# Side-chain swaps in a minibinder against a demethylase

The target was a demethylase, or one domain of it: MANIKDNKKGFKVIQISRKELVEELGQYGAIGICDYCNETASTGYYIAVLNQWFCPKCYQEWYHRATYYPEDAKVENRNFEFYKNIFGL

The starting minibinder was: NSLEERLEEILRILYEGREIRRESDSDEAREEAEALFQEAKALVKDLVPVLSKMGEPYRQYAMRLAKALGAETITQAIFVVIGVLENVRRQ

Here is the predicted structure of the unmutated complex.
Amino acid sequence: MANIKDNKKGFKVIQISRKELVEELGQYGAIGICDYCNETASTGYYIAVLNQWFCPKCYQEWYHRATYYPEDAKVENRNFEFYKNIFGL
Amino acid sequence: NSLEERLEEILRILYEGREIRRESDSDEAREEAEALFQEAKALVKDLVPVLSKMGEPYRQYAMRLAKALGAETITQAIFVVIGVLENVRRQ
């Protein structure tokens, strides 16, 4: 089951398993490959500001270095709301 | 220029655009940042076909780098290009 992932930096993030990703988006080519390292992962994090799905390791590395930029918010929110709706959140 | 140097140039342009927007929300800043964003995309657009005609890993780099052409924000494009650059440096 997909779940909104809280964080202290204010990024909009959804935890989505590979199974859920393929079930909902497999018809559009989703196969559960991390968008950063290109390795398969059983679970991962959709990062709305990047419009990408990262494995847990790549998510943590990104999050550690990430800075929130308010000028990205409009696009981030649009992407976040779109995928929230797809995954029934 | 080497592939690494070309990717570094693209990143420099993208970082400049984002800093302009971070420092100001004026119409002038938005226009200047957008011009830099499009300049960076033009450099990506020139580079992708060259890489696509080479063997692996360059064909894979081209596929990844092409995602920057569809980037909605400078932030998105930066992370695409950084990912490719890190792989190039590892070569």
């Amino acid at each position: 089951m997909a779940n909104i992932k809280d964080n202290k930096k204010g990024f909009k993030v959804i935890q989505i398993s590979r199974k859920e990703l393929v079930e909902e988006l497999g018809q559009y080519g989703a196969i559960g490959i991390c968008d950063y390292c290109n390795e398969t992962a059983s679970t991962g994090y959709y990062i709305a500001v990047l419009n990408q799905w990262f494995c847990p390791k790549c998510y943590q590395e990104w999050y550690h270095r990430a800075t929130y930029y308010p000028e990205d918010a409009k696009v981030e929110n649009r992407n976040f709301e779109f995928y929230k709706n797809i995954f029934g959140l | 220029n080497s592939l690494e140097e070309r990717l570094e140039e693209i990143l420099r342009i993208l970082y400049e655009g984002r800093e302009i927007r971070r420092e100001s929300d004026s119409d002038e800043a938005r226009e200047e940042a957008e011009a830099l964003f499009q300049e960076a995309k033009a450099l990506v657009k020139d580079l992708v076909p060259v890489l696509s005609k080479m063997g692996e890993p360059y064909r894979q780099y081209a596929m990844r780098l092409a995602k920057a052409l569809g980037a909605e924000t400078i932030t998105q494009a930066i992370f695409v290009v950084i990912g490719v650059l890190e792989n190039v440096r590892r070569q």

All structures and binding outcomes here were computed, and none was measured.

## Helix 4 and the loop before it

If I had to sum up the prediction for the binder mutant Arg21Lys + Gln60Asn + Gln76Leu, it'd be far worse than the start. In helix 4, the binder's Gln76 had hydrogen-bonded to the backbone of the target's Val49 and rested against its Leu50. Arg21 in helix 1 had leaned on the target's Glu71, while Gln60 in helix 3 had grazed its Asn38. Leucine's side chain cannot hydrogen-bond, which may have mattered, but the mutant had no reliable docking position and the three effects could not be separated.

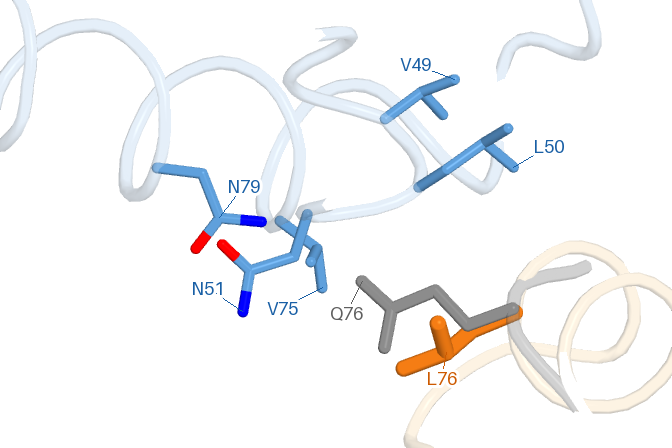
Gln76Leu near the target's Val49, Leu50 and Asn51, with the old side chain in gray, the new one in orange and target residues in blue. Throughout, dashed lines are the polar contacts of just the one model drawn; the text follows the consensus of the predictions, so the two can differ.

In the Thr75Val mutant, the predicted interaction with the target was greatly weakened. The binder's Thr75, in helix 4, had hydrogen-bonded to the target's Asp72. Valine has nearly the same shape, with a methyl in place of the hydroxyl, yet the complex became uncertain. That pointed to the hydroxyl as the important part.

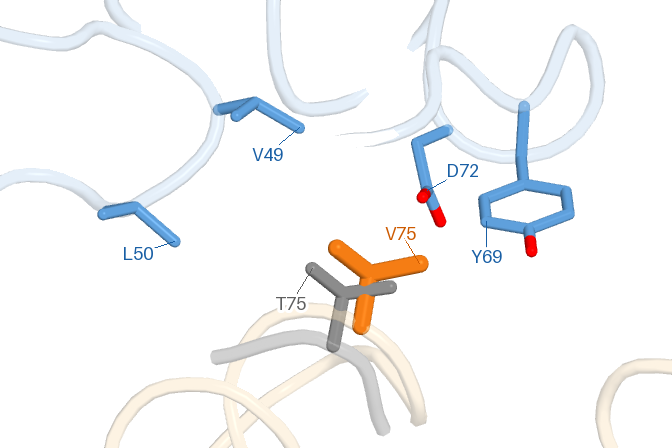
Thr75Val beside the target's Val49, Leu50, Tyr69 and Asp72.

The sequence containing Phe79Thr was predicted to bind more tightly, and it became the running best. From helix 4, the binder's phenylalanine had touched the target's Leu50 and Trp62, whereas threonine kept only Leu50. The binder's Glu72 also lost a hydrogen bond to the target's Asn79. Lost contacts do not explain a gain, though the ring may have been too bulky for this spot.

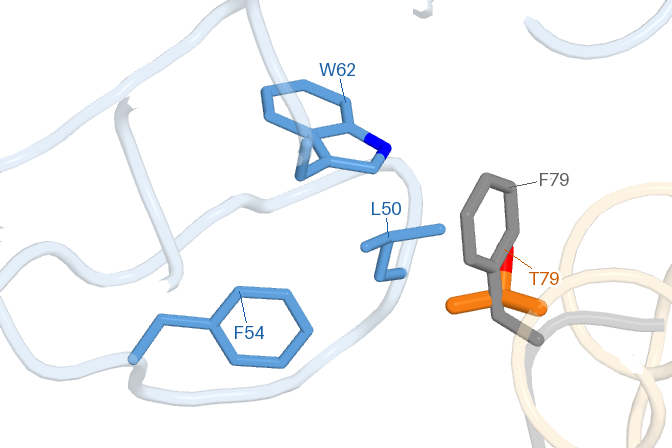
Phe79Thr beside the target's Leu50, Phe54 and Trp62.

In brief, the prediction for Thr73Trp was far worse. The binder's Thr73, in the loop before helix 4, had sat against the target's Val75. With tryptophan, no convincing arrangement emerged, perhaps because its double ring needed more room than the loop had.

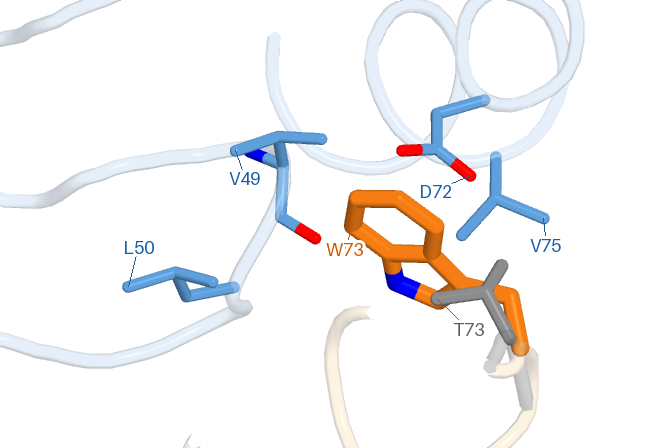
Thr73Trp, laid onto the earlier design's pose, near the target's Val49, Leu50, Asp72 and Val75.

## Across helices 1, 3 and 4

In the Arg18Tyr + Arg22Glu + Gln60Val mutant, the modelled interaction was much weaker, and the binder's placement was unclear. Both helix 1 arginines had lain against the target's Tyr69, while Gln60 had been marginal. Removing two positive charges and adding a negative one near the target's Glu71 could have been costly, although no swap was isolated.

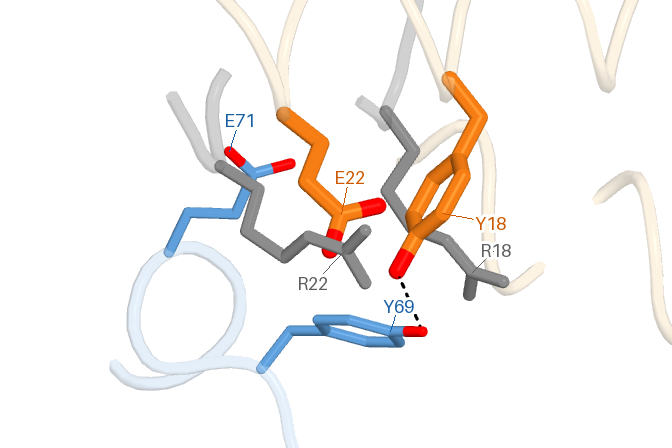
Arg18Tyr + Arg22Glu beside the target's Tyr69 and Glu71.

The sequence containing Thr75Trp was expected to bind far more loosely, with no dependable bound structure. Like valine, tryptophan removed the hydroxyl that had bonded to the target's Asp72, and it added considerable bulk. Losses with both a small and a large replacement strengthened the case for that hydrogen bond.

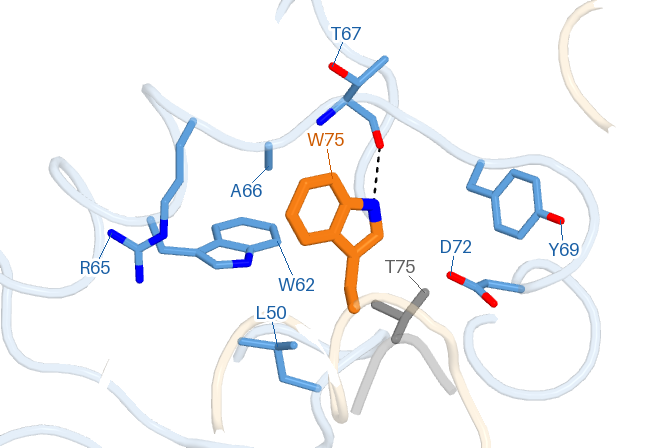
Thr75Trp among the target's Leu50, Trp62, Tyr69 and Asp72.

Summed up, Arg64Ile + Gly83Tyr + Glu86Met was computed to be far worse. The binder's Arg64, in helix 3, had hydrogen-bonded to the backbone of the target's Tyr36, but isoleucine only skimmed that loop. In helix 4, Tyr83 pressed against the target's Tyr36 and Cys37, and Met86 traded a hydrogen bond to Tyr36 for contact with the target's Arg65. The binder's Gln60 and Lys67 gained backbone bonds to the same loop, apparently too little to compensate.

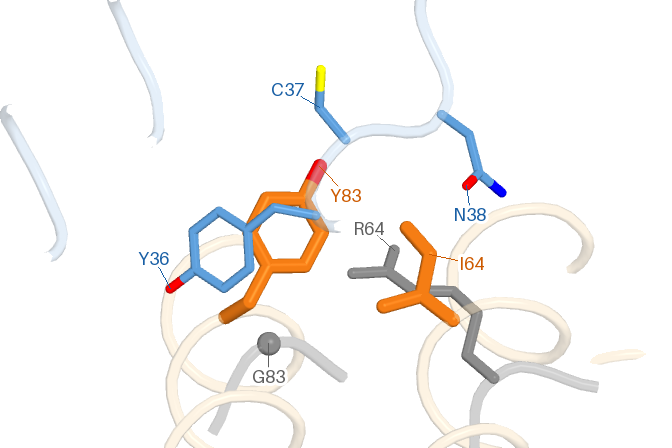
Arg64Ile + Gly83Tyr beside the target's Tyr36, Cys37 and Asn38.

With Arg18Leu + Thr73Met + Thr79Trp, the predicted interaction was sharply weakened. The replaced binder residues had touched the target's Tyr69, Val75 and Leu50, respectively, and the mutant could not be docked with confidence. Tryptophan restored bulk where shrinking had helped, but either of the other hydrophobic swaps could also have hurt.

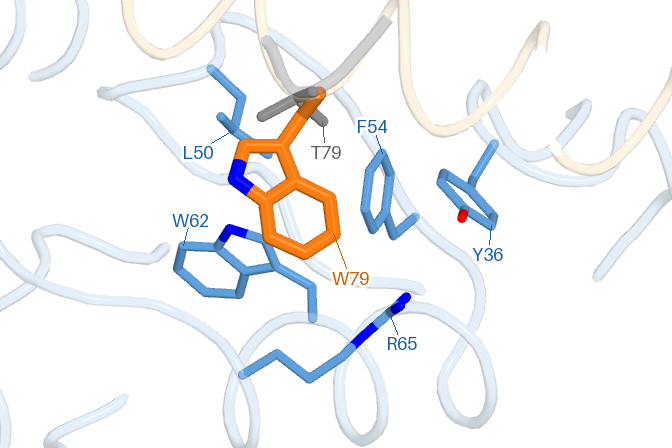
Thr79Trp among the target's Tyr36, Leu50, Phe54 and Trp62.

The sequence containing Arg22His was predicted to bind far more tightly, and this swap joined Phe79Thr in the running best. Histidine kept helix 1's contact with the target's Tyr69 and added packing and a hydrogen bond with its Glu71. Nearby, the binder's Glu19 gained a hydrogen bond to that tyrosine, although Glu72 slipped off the target's Val75. A compact ring with polar nitrogens seemed to organize this patch better than a long, flexible arginine.

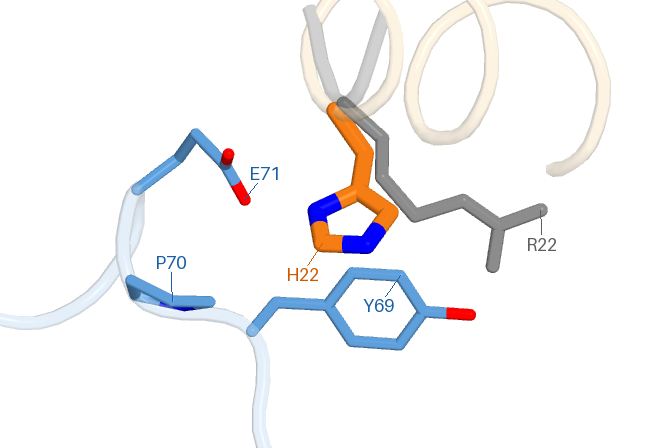
Arg22His beside the target's Tyr69, Pro70 and Glu71.

If I had to put the prediction for Glu4Arg + His22Arg + Gly83Ser in a word, it'd be worse. With arginine back at binder position 22, the new hydrogen bonds to the target's Glu71 and Tyr69 disappeared. Position 4, early in helix 1, made no lasting contact either way, while Ser83 and Glu86 settled against the target's Tyr36. Given the previous mutant, losing the histidine was the likeliest cause.

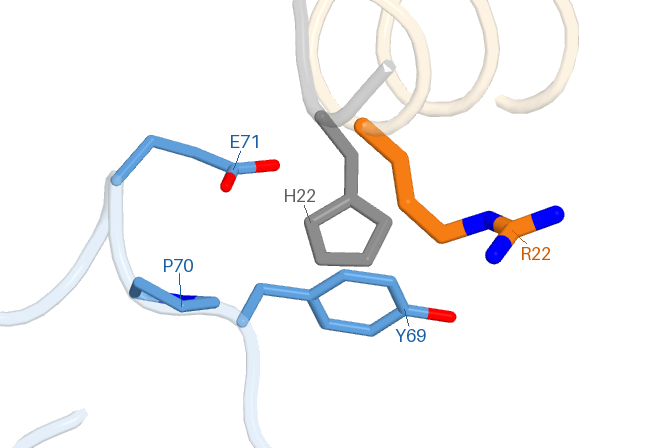
His22Arg beside the target's Tyr69, Pro70 and Glu71.

## The loop at position 72, helix 4 and helix 1

In the Glu19Val + Arg64Thr + Glu72Pro mutant, the computed interaction was greatly weakened, and no trustworthy complex emerged. The binder's Glu19 had hydrogen-bonded to the target's Tyr69, and Arg64 to its Tyr36 backbone, while Glu72 had formed a salt bridge with its Arg78. Each swap replaced a polar partner, and proline may also have distorted the loop.

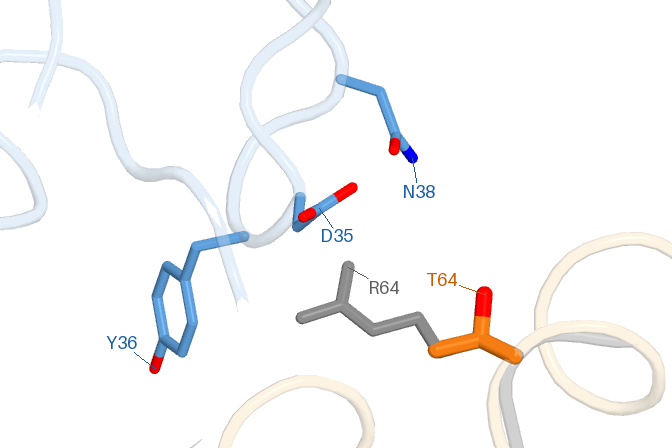
Arg64Thr, laid onto the earlier design's pose, near the target's Asp35, Tyr36 and Asn38.

The sequence containing Glu72Phe alone was predicted to bind far more loosely, and its position on the target was uncertain. An uncharged ring in this binder loop could not replace the salt bridge to the target's Arg78, which suggested that the charge pair was an important anchor.

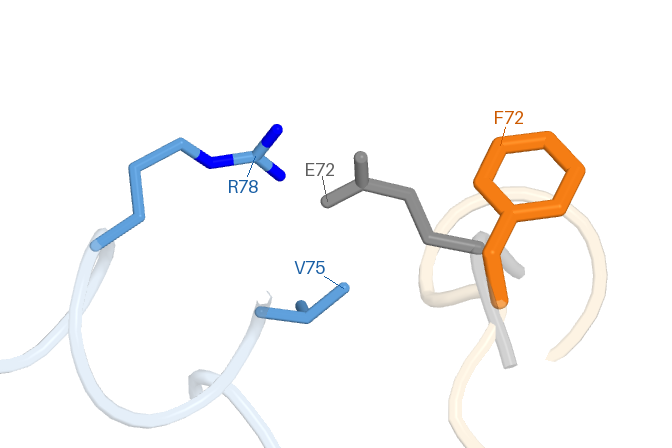
Glu72Phe beside the target's Val75 and Arg78.

My short summary of the prediction for Pro49Ala + Ala71Ile + Thr79Phe would be far worse. Binder positions 49, in helix 2, and 71, in the loop, had no consistent target contact before or after. Thr79 by then touched the target's Tyr36 and Leu50, and phenylalanine added its Phe54 and Trp62. Once again the ring touched more and fared worse, though the other swaps might have disturbed the binder's own fold.

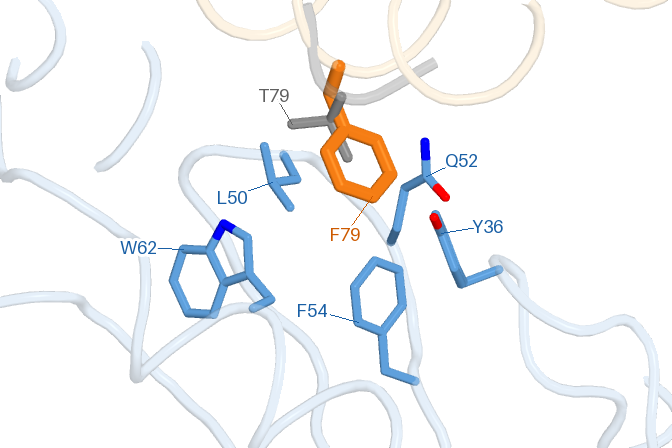
Thr79Phe among the target's Tyr36, Leu50, Phe54 and Trp62.

In the Arg18Ser + His22Trp + Gly83Trp mutant, the modelled interaction was weakened. The binder's Ser18 still met the target's Tyr69, but Trp22 shifted to its Pro70 and gave up the hydrogen bond to its Glu71. The binder's Glu19 and Gln76 lost their hydrogen bonds too. New ones, from Trp83 and Thr73 to the target's backbone at Tyr36 and Val49, seemingly did not cover those losses.

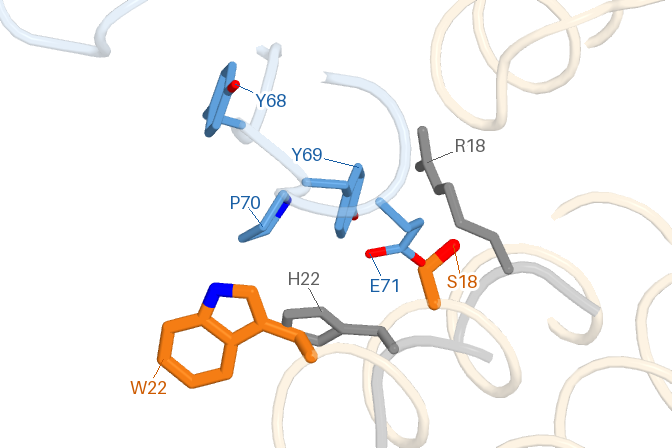
His22Trp + Arg18Ser beside the target's Tyr69, Pro70 and Glu71.

The sequence containing Arg18Phe was expected to bind far more loosely. An aromatic ring in helix 1 might look like a natural partner for the target's Tyr69, yet the binder could no longer be placed reliably. Arginine's flexibility or its positive charge near the tyrosine ring may have helped. Since the mutant with Ser18 had still docked, the charge did not appear indispensable.

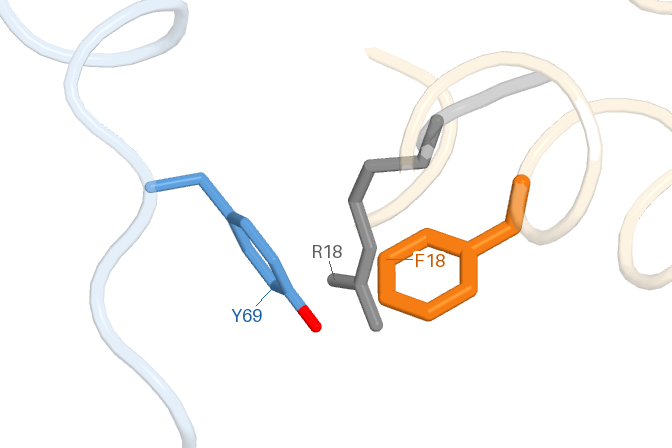
Arg18Phe beside the target's Tyr69.

In a word, the prediction for Glu72Asp was neutral, and the running best kept glutamate. Aspartate is one carbon shorter, but it still reached from the binder's loop to form the salt bridge with the target's Arg78. Set beside Glu72Phe, this implied that charge mattered more than exact length.

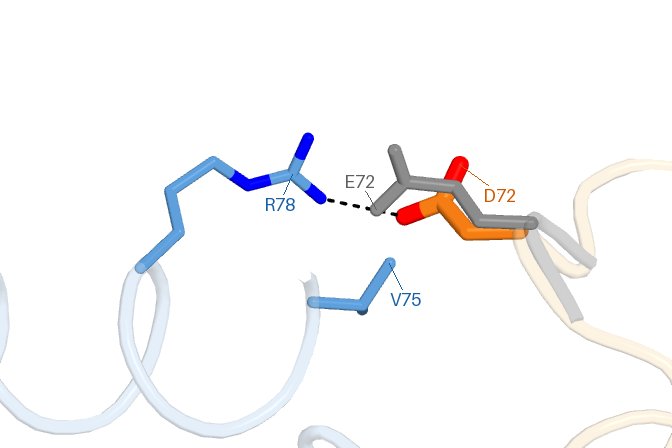
Glu72Asp beside the target's Val75 and Arg78.

## Around the target's Tyr36

With Arg21Lys + Arg64Val + Gly83Leu, the predicted interaction was weakened. The binder's Lys21 preserved contact with the target's Glu71, and Leu83 leaned on its Tyr36, which glycine had only brushed. Val64, however, lost the hydrogen bond to that tyrosine's backbone and fell out of contact. As with Ile64, a short hydrophobic side chain seemed a poor substitute for arginine's polar reach, though both mutants also changed position 83.

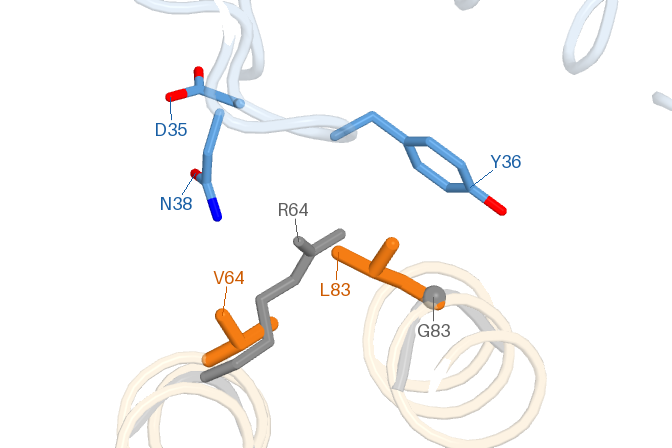
Arg64Val + Gly83Leu beside the target's Asp35, Tyr36 and Asn38.

The sequence containing Gln60Asn + Thr79Ala + Glu86His was predicted to bind more tightly, and all three swaps entered the running best. The binder's Ala79 still touched the target's Leu50, His86 packed against its Tyr36 in place of glutamate's hydrogen bond, and Asn60 grazed its Asn38. Elsewhere, Arg64 gained a bond to the target's Asp35 backbone, and Glu72 and Thr75 met its Val75 and Val49, although Gln76 lost its backbone bond. A smaller residue at 79 may have let helix 4 settle, but the credit belonged to the group.

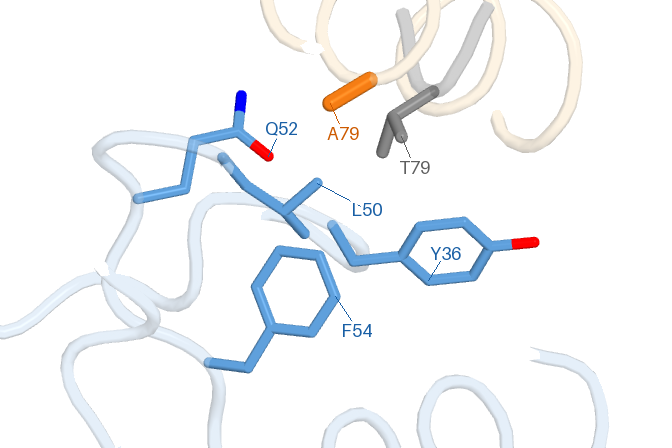
Thr79Ala among the target's Tyr36, Leu50, Gln52 and Phe54.

If I had to sum up the prediction for Thr73Ile + His86Glu + Asn87Asp, it'd be far worse. The binder's Thr73 had touched the target's Val75, while in helix 4, His86 had rested on its Tyr36 and Asn87 had bonded to that residue's backbone. The mutant had no well-defined binding position. Two new acids near the target's Asp35 and Glu39 might have been repelled, though isoleucine could also have contributed.

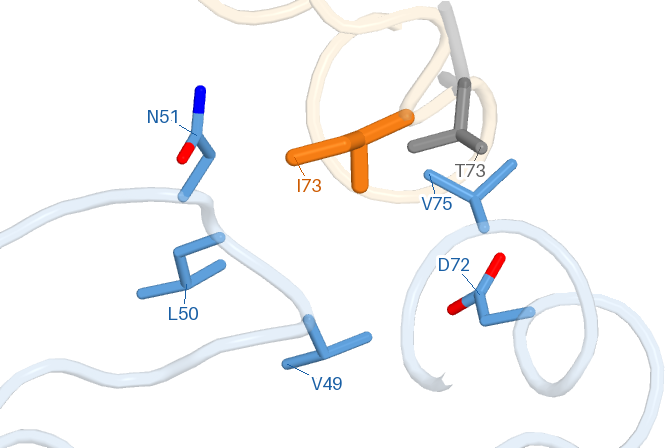
Thr73Ile, laid onto the earlier design's pose, near the target's Val49, Leu50, Asp72 and Val75.

## The whole interface

The overall best design carried Arg22His + Gln60Asn + Phe79Ala + Glu86His and was predicted to bind far better than the start, with a confidently modelled interface.

Its sequence was: NSLEERLEEILRILYEGREIRHESDSDEAREEAEALFQEAKALVKDLVPVLSKMGEPYRNYAMRLAKALGAETITQAIAVVIGVLHNVRRQ

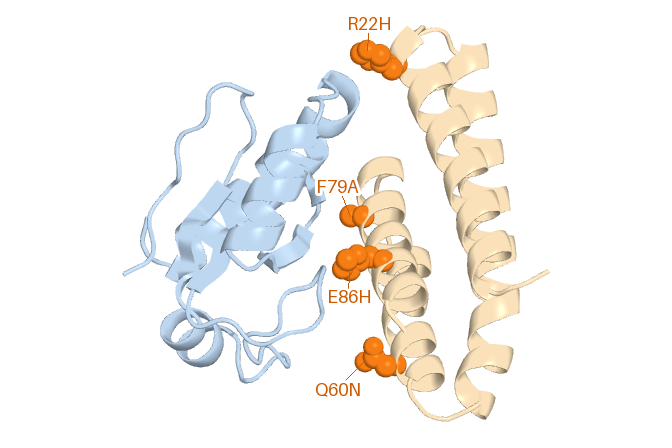
The final complex, with the target in pale blue, the binder in pale orange and side chains that differ from the start as orange spheres.

The predictions favored polar partners for the target's stretch from Tyr69 to Arg78. Single swaps supported four binder residues there: histidine at 22 to bond with the target's Glu71, arginine at 18 against its Tyr69, threonine at 75 to offer a hydroxyl to its Asp72, and either acid at 72 to pair with its Arg78. The binder's Glu19 and Arg21 added contacts, though neither was changed alone.

Opposite the target's Leu50 and Val75, the predictions favored small side chains: alanine or threonine at binder position 79, and threonine at 73. Around the target's Tyr36 loop, the preferred binder had Arg64 and Asn87 for backbone hydrogen bonds, Ile82 and His86 for packing, and Arg90 for a salt bridge to the target's Glu39. Evidence there was less direct, because positions 82 and 90 were never varied and the others changed only in groups.

The predictions argued against large aromatics at binder positions 18, 72, 73, 75 and 79, and more tentatively against shortening Arg64 or enlarging Gly83. Against this target, they favored compact packing and well-placed polar groups over added hydrophobic bulk.